# Reading an antibody interface with lp_2062, swap by swap

The starting design is an antibody Fv that sits against the helices of its target, the UPF0291 protein lp_2062 from Lactiplantibacillus plantarum.

Target sequence: MISKELLARINELAHKAKAEGLTELEEAERQELRQKYLKEFRAGFRQQVEMLQVYDKDGKEVTPEKVRQVQRDRGLRDD

Starting design: VH: QITLKESGPTLVKPTQTLTLTCTFSGFPFNTLNIVLSWIRQPPGKALEWLALIFSDDLKANNPSLKSRLTVTKDTSKNQVVLTMTNMDPVDTATYYCARYDFLTLKSYWGQGTLVTVSS VL: DIQMTQSPSSLSTSVGDRVTITCRASQGVYNILAWYQQKPGKAPKLLIYEATSLNSGVASRFSGSGSGTDFTFTISSLQPEDVATYFCQQLLTLPWTFGQGTKLEIK

Numbering is sequential along each chain. Binder residues are marked heavy or light, and all others belong to the target.

Heavy Phe54 and heavy Phe102 together cover a hydrophobic patch formed by the target's Tyr37, Leu38, Phe41 and Phe45. On its flanks, heavy Asp56 pairs with Arg42 and Arg46, and light Glu50 with Arg34. The light chain also meets the stretch from Leu7 to Lys18.

The structures and binding outcomes here are all predictions, with no experimental measurements behind them. Each mutant is made from the best design so far and compared with it, and swaps carry forward only where stated.

## Mutant 1

Which predicted tag fits light E50F: better, worse or tie?

Result: Far worse. In CDR-L2, light Glu50 rests on Ala14 and forms a salt bridge with Arg34. Phenylalanine cannot pair with that charge, which may explain why no reliable binding pose emerges.

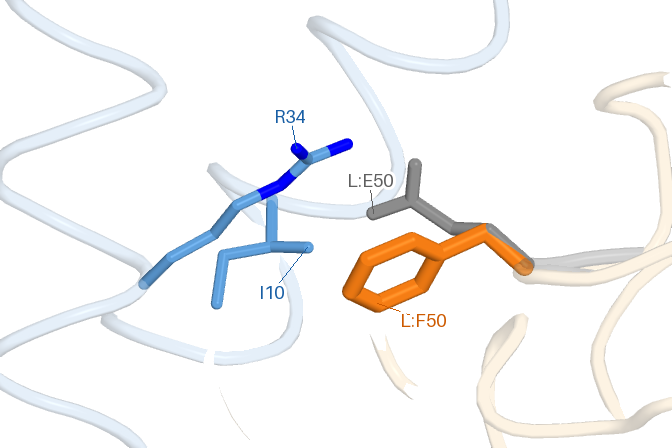
Light E50F near target Ile10 and Arg34 (blue), with the old side chain (gray) overlaid on the pose of the new one (orange). Dashes in these pictures mark polar contacts in a single prediction; some don't hold up in repeat predictions, and the text doesn't count them.

## Mutant 2

What happens to binding with heavy D56Q, A60M and L105Q?

Result: It is predicted to weaken. Heavy Met60 reaches Met51 and Leu52, but heavy Gln56 loses the salt bridges to Arg42 and Arg46, heavy Gln105 leaves Arg34, and the binder shifts. Lost charge pairing is a plausible cause, though no swap is isolated.

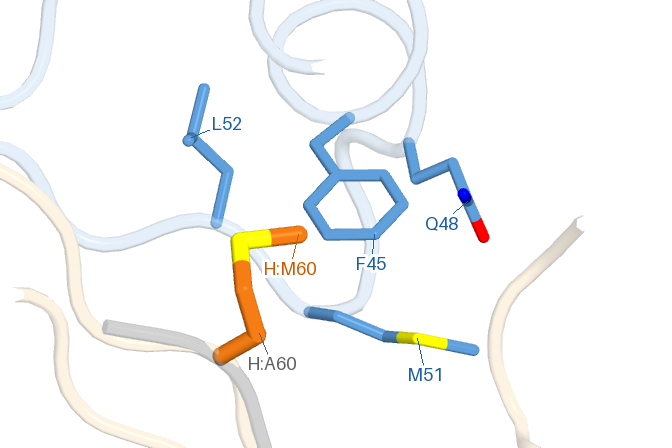
Heavy A60M with target Phe45, Gln48, Met51 and Leu52.

## Mutant 3

Should heavy P28S, L32N and Y100F together count as a gain of binding?

Result: No, a large loss is predicted. In CDR-H1, heavy Leu32 lies against Arg42, which asparagine only grazes. Heavy positions 28 and 100 make no lasting target contact before or after. Packing on Phe41, Tyr37 and Arg34 diminishes elsewhere, suggesting indirect damage that cannot be assigned to one swap.

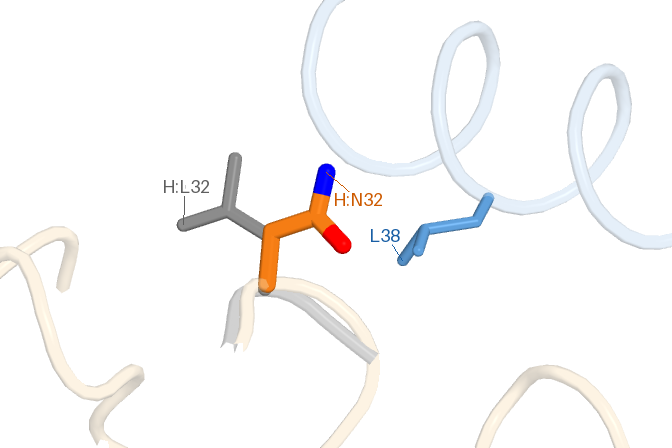
Heavy L32N near target Leu38.

## Mutant 4

Is light Y30F predicted to be better, worse or a tie?

Result: Probably worse. Without its hydroxyl, this CDR-L1 ring still lies on Leu7 and adds Ala8, while heavy Phe54 loses Phe45. The local contacts offer no clear explanation.

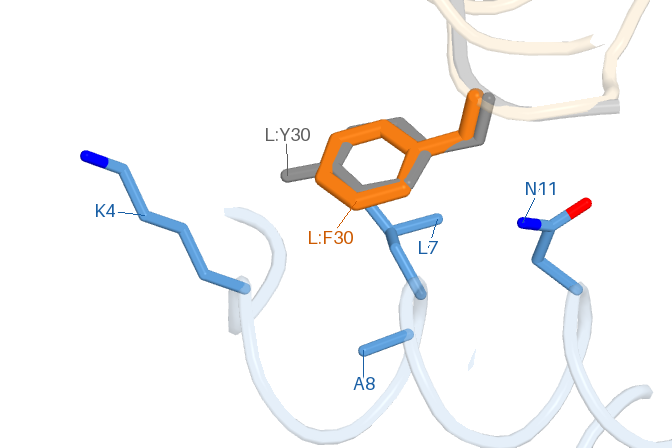
Light Y30F among target Lys4, Leu7, Ala8 and Asn11.

## Mutant 5

What happens to binding if we go with heavy F102V?

Result: Predicted binding gets much weaker. Heavy Phe102, in CDR-H3, nestles against Tyr37, Leu38 and Phe41. Valine is probably too short to span that patch, and the binder's placement becomes uncertain.

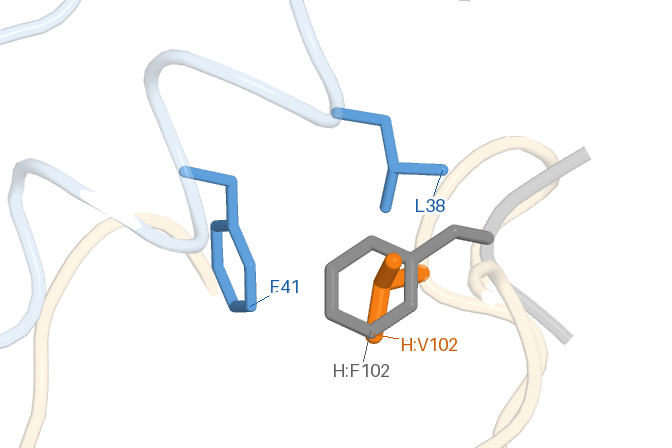
Heavy F102V beside target Leu38 and Phe41.

## Mutant 6

Should heavy L58W be considered a gain-of-binding mutant?

Result: No, it is predicted to lose binding. Leucine and tryptophan both meet Arg42 and Phe45 from CDR-H2, but heavy Phe54 now loses Phe41 and Phe45. The larger ring may displace its neighbor, outweighing new polar contacts to Asn11 and Arg30.

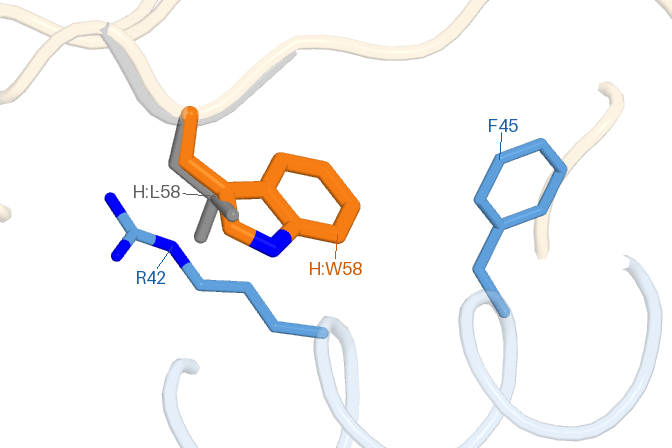
Heavy L58W with target Arg42 and Phe45.

## Mutant 7

Which predicted tag fits heavy A60R: better, worse or tie?

Result: Better. Alanine at this CDR-H2 site touches only Phe45. Arginine keeps that contact, hydrogen-bonds to the Phe45 backbone and extends to Met51, so its reach and polar tip probably help. The swap carries forward.

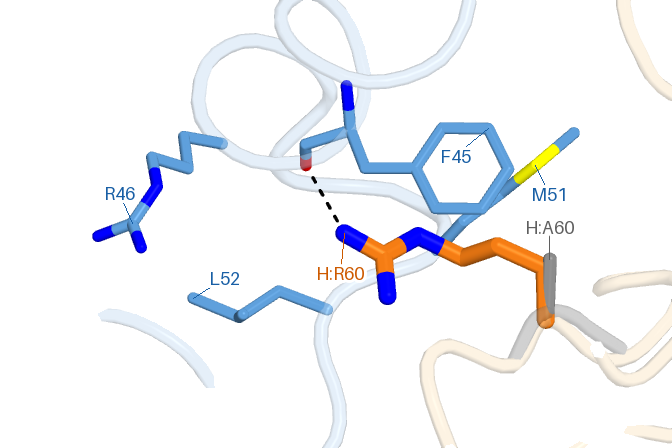
Heavy A60R among target Phe45, Arg46, Met51 and Leu52.

## Mutant 8

What happens to binding with heavy L58E, heavy N61L and light L92S?

Result: It is predicted to fall sharply. Heavy Leu58 covers Arg42 and Phe45, light Leu92 covers Leu7, and heavy Asn61 just brushes Met51. Making both leucines polar plausibly costs packing, but the mutant has no dependable pose to inspect.

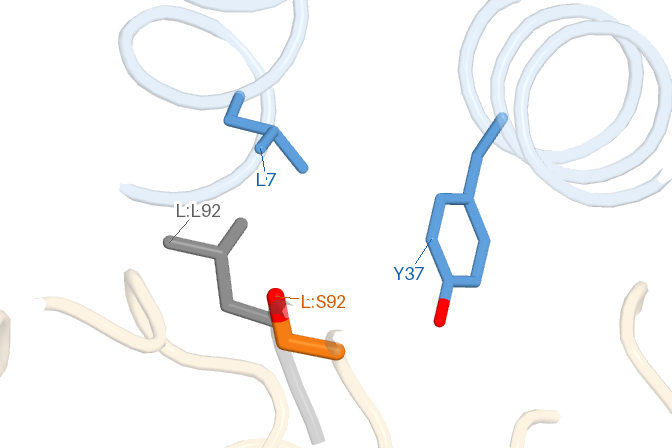
Light L92S near target Leu7 and Tyr37.

## Mutant 9

Does light T52V count as a gain-of-binding swap?

Result: Yes, a slight gain is predicted. Threonine in CDR-L2 touches Lys18, and valine adds His15. A methyl in place of the hydroxyl may better suit the nonpolar parts of those side chains. Light Val52 joins heavy Arg60 in the best design so far.

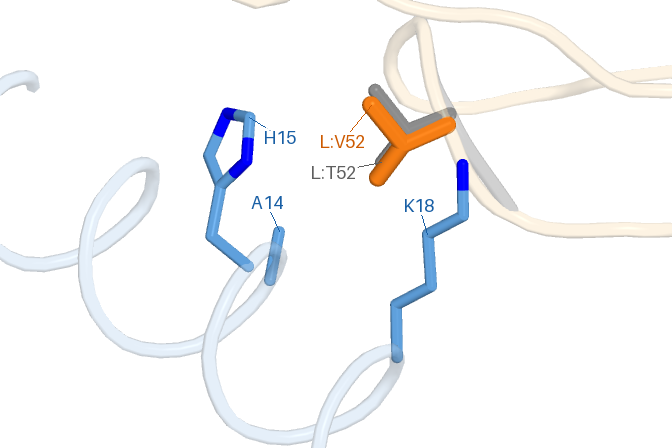
Light T52V with target Ala14, His15 and Lys18.

## Mutant 10

Is heavy F54M predicted to be better, worse or a tie?

Result: Far worse. From CDR-H2, heavy Phe54 contacts Leu38, Phe41, Arg42 and Phe45. Flexible methionine yields no convincing complex, suggesting that the ring's shape matters beyond its hydrophobicity.

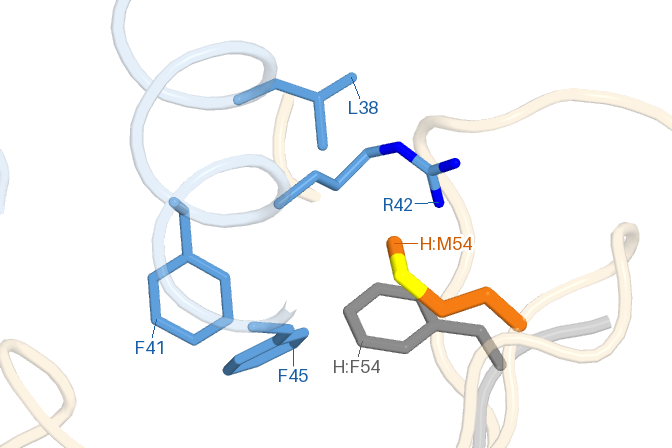
Heavy F54M among target Leu38, Phe41, Arg42 and Phe45.

## Mutant 11

What happens to binding if we go with heavy K59R?

Result: Predicted binding is roughly unchanged. Both long, positive side chains lean on Tyr55 from CDR-H2. New contacts elsewhere, including a salt bridge from heavy Lys66 to Asp78, bring no evident benefit, and lysine stays.

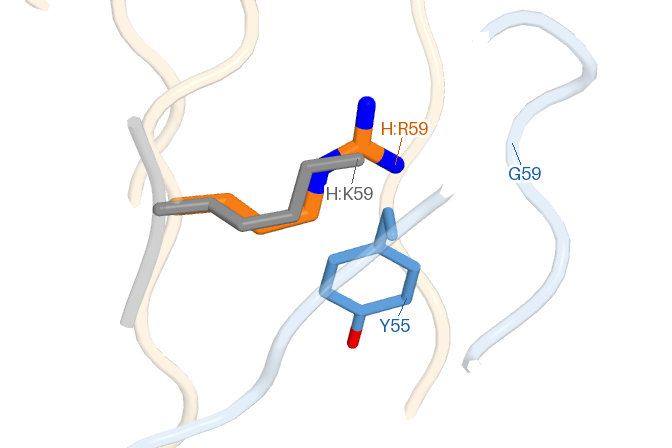
Heavy K59R near target Tyr55 and Gly59.

## Mutant 12

Do heavy F54W, heavy R60I and light P95L make a gain-of-binding mutant?

Result: No, predicted binding drops steeply. Heavy Trp54 keeps Phe41 and Arg42 but loses Leu38 and Phe45, heavy Ile60 lacks arginine's hydrogen bonds to the target backbone, and light position 95 loses its faint touch on Met51. The pose moves, perhaps to fit the larger ring, though any of the swaps could contribute.

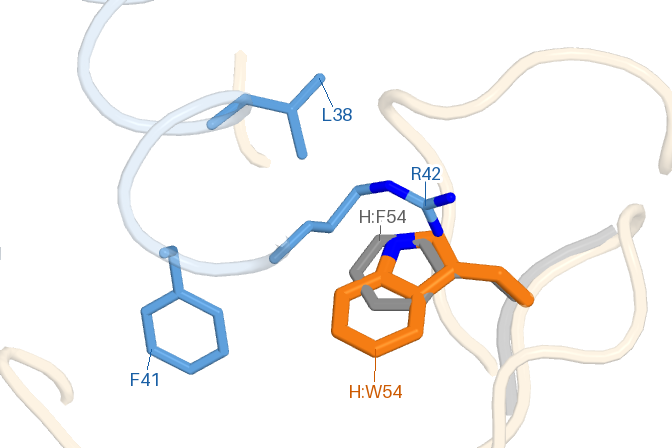
Heavy F54W with target Leu38, Phe41 and Arg42.

## Mutant 13

Which predicted tag fits light V52L: better, worse or tie?

Result: Tie. Leucine keeps His15 and Lys18 and adds Ala14, while light Glu50 gives up Ala14 and heavy Arg60 loses its packing on Met51. The changes seem to cancel, and valine stays.

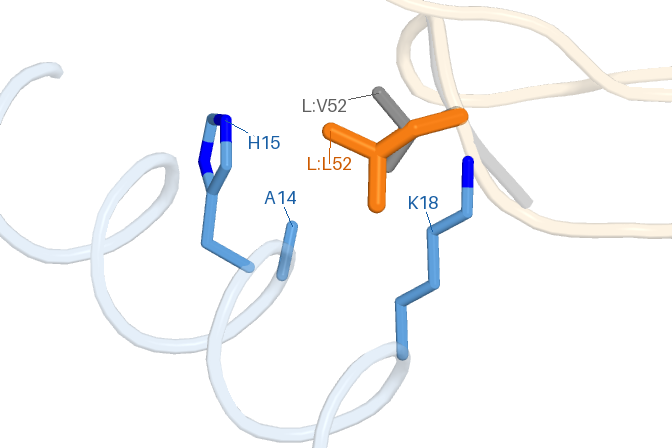
Light V52L beside target Ala14, His15 and Lys18.

## Mutant 14

What happens to binding with heavy K59L?

Result: It is predicted to weaken slightly. Leucine drops the positive charge but still rests on Tyr55, and heavy Pro63 and heavy Lys66 gain contacts. These contacts do not explain the dip.

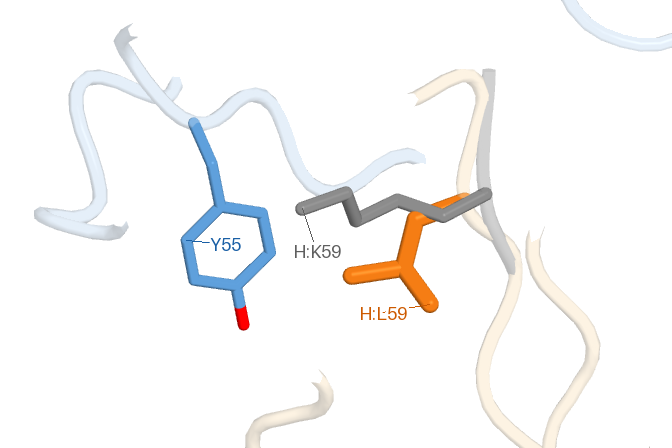
Heavy K59L near target Tyr55.

## Mutant 15

Should heavy L32I, F54G and L103E together count as a gain of binding?

Result: No, a large loss is predicted. Glycine removes the ring of heavy Phe54, glutamate puts a charge where heavy Leu103 lies along Arg34 and Gln35, and isoleucine reshapes a partner of Arg42. No trustworthy pose remains. Mutant 10 makes the missing ring a likely contributor.

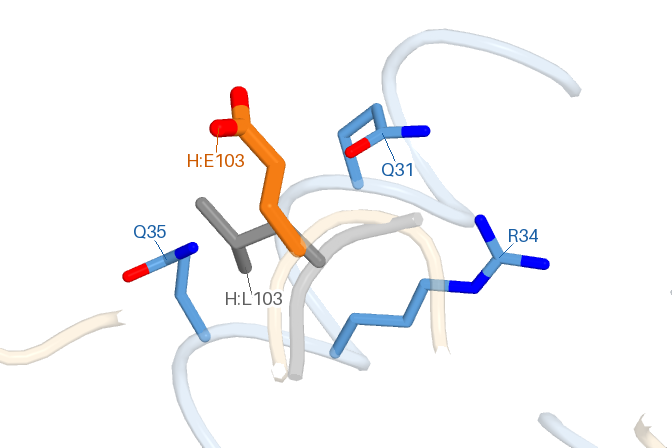
Heavy L103E with target Gln31, Arg34 and Gln35.

## Mutant 16

Is heavy L105M predicted to be better, worse or a tie?

Result: A tie. Methionine keeps this CDR-H3 contact with Arg34 and reaches Tyr37, perhaps offset by heavy Phe54 losing Leu38. Leucine stays.

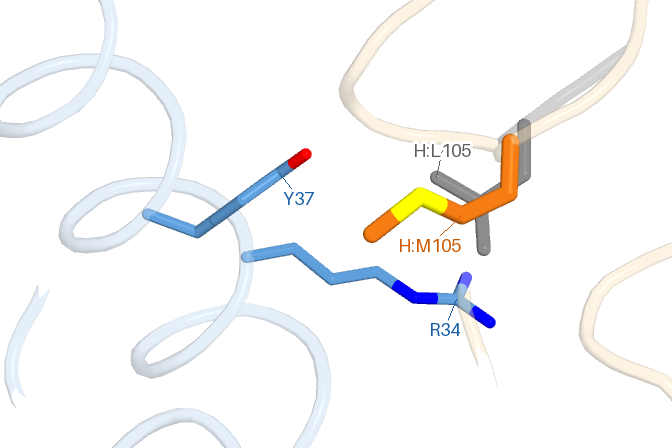
Heavy L105M beside target Arg34 and Tyr37.

## Mutant 17

What happens to binding with heavy K59I, heavy T104E and light I32V?

Result: Predicted binding gets weaker. Heavy Ile59 keeps Tyr55, and heavy Glu104, like threonine, only skims Arg34. The shorter light Val32 loosens its contact with Leu7, while heavy Leu52, heavy Phe54 and heavy Leu58 lose Phe45. Thinner packing may be responsible, but the swaps' effects cannot be separated.

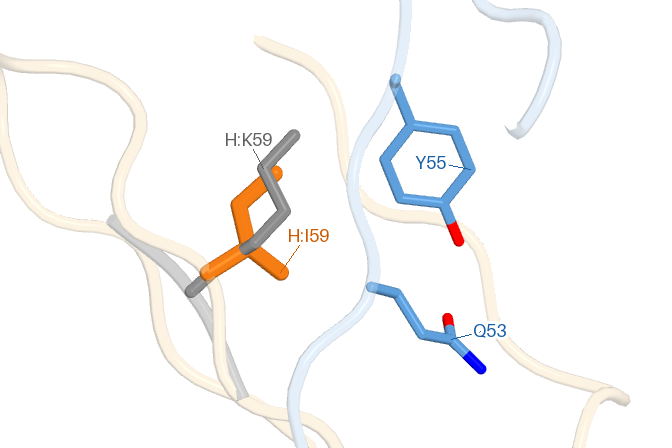
Heavy K59I near target Gln53 and Tyr55.

## Mutant 18

Do heavy D56Y, heavy N61S and light V52W make a gain-of-binding mutant?

Result: No, binding is predicted to be far weaker. The swaps replace an acid paired with Arg42, an asparagine hydrogen-bonded to Gln53, and a compact valine against His15 and Lys18. Lost charge and added bulk are both suspects, although the mutant cannot be placed with confidence.

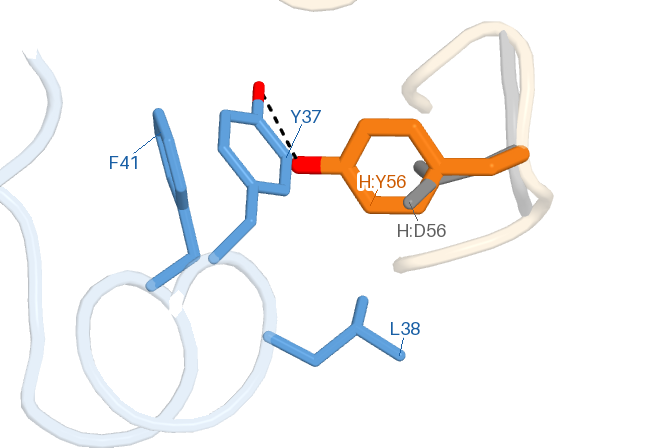
Heavy D56Y with target Tyr37, Leu38 and Phe41.

## Mutant 19

Which predicted tag fits heavy L32N, heavy R60A and light N31S together: better, worse or tie?

Result: Better. Heavy Asn32 still meets Arg42, and light Ser31 still meets Asn11. Heavy Ala60 touches Phe45 but gives up Met51 and the hydrogen bonds. Elsewhere, light Tyr30 gains Ala8, light Ile32 gains Tyr37, and the backbone of light Gly66 hydrogen-bonds to His15.

The smaller serine may let the light chain settle closer, but no swap can take sole credit. Context seems to matter, since heavy L32N also appears in the poor mutant 3 and heavy R60A reverses an earlier gain. All three swaps are kept.

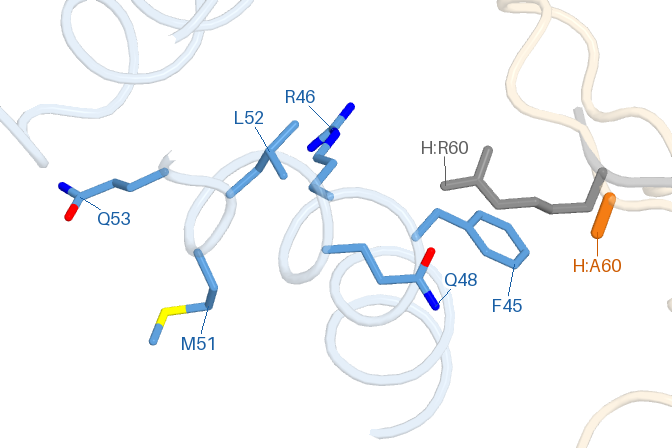
Heavy R60A among target Phe45, Arg46, Gln48 and Met51.

## The best design overall

Mutant 19 is the best of the series and is predicted to bind far better than the start, with moderate confidence in the modelled interface. Its net swaps are heavy L32N, light N31S and light T52V.

Final design: VH: QITLKESGPTLVKPTQTLTLTCTFSGFPFNTNNIVLSWIRQPPGKALEWLALIFSDDLKANNPSLKSRLTVTKDTSKNQVVLTMTNMDPVDTATYYCARYDFLTLKSYWGQGTLVTVSS VL: DIQMTQSPSSLSTSVGDRVTITCRASQGVYSILAWYQQKPGKAPKLLIYEAVSLNSGVASRFSGSGSGTDFTFTISSLQPEDVATYFCQQLLTLPWTFGQGTKLEIK

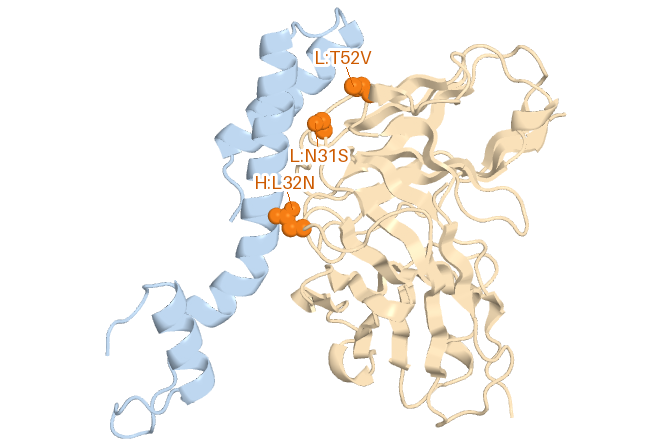
The whole final complex, with the target pale blue, the binder pale orange and side chains that differ from the start as orange spheres.

## What this target wants from a binder

The predictions favor phenylalanines at heavy 54 and heavy 102 over the target's Tyr37, Leu38, Phe41 and Phe45, supported by heavy Leu58, light Leu94 and light Trp96. They also favor an acid at light 50 facing Arg34, and probably one at heavy 56 facing Arg42, though that position changes only in combinations.

The edges allow more freedom. Valine or leucine suits light 52, lysine or arginine suits heavy 59, and leucine or methionine suits heavy 105. Arginine at heavy 60 helps as a single swap, yet the top design combines alanine there with heavy Asn32 and light Ser31.

The predictions argue against replacing the central rings, crowding them with tryptophan at heavy 58, or removing the acids that face the target's arginines.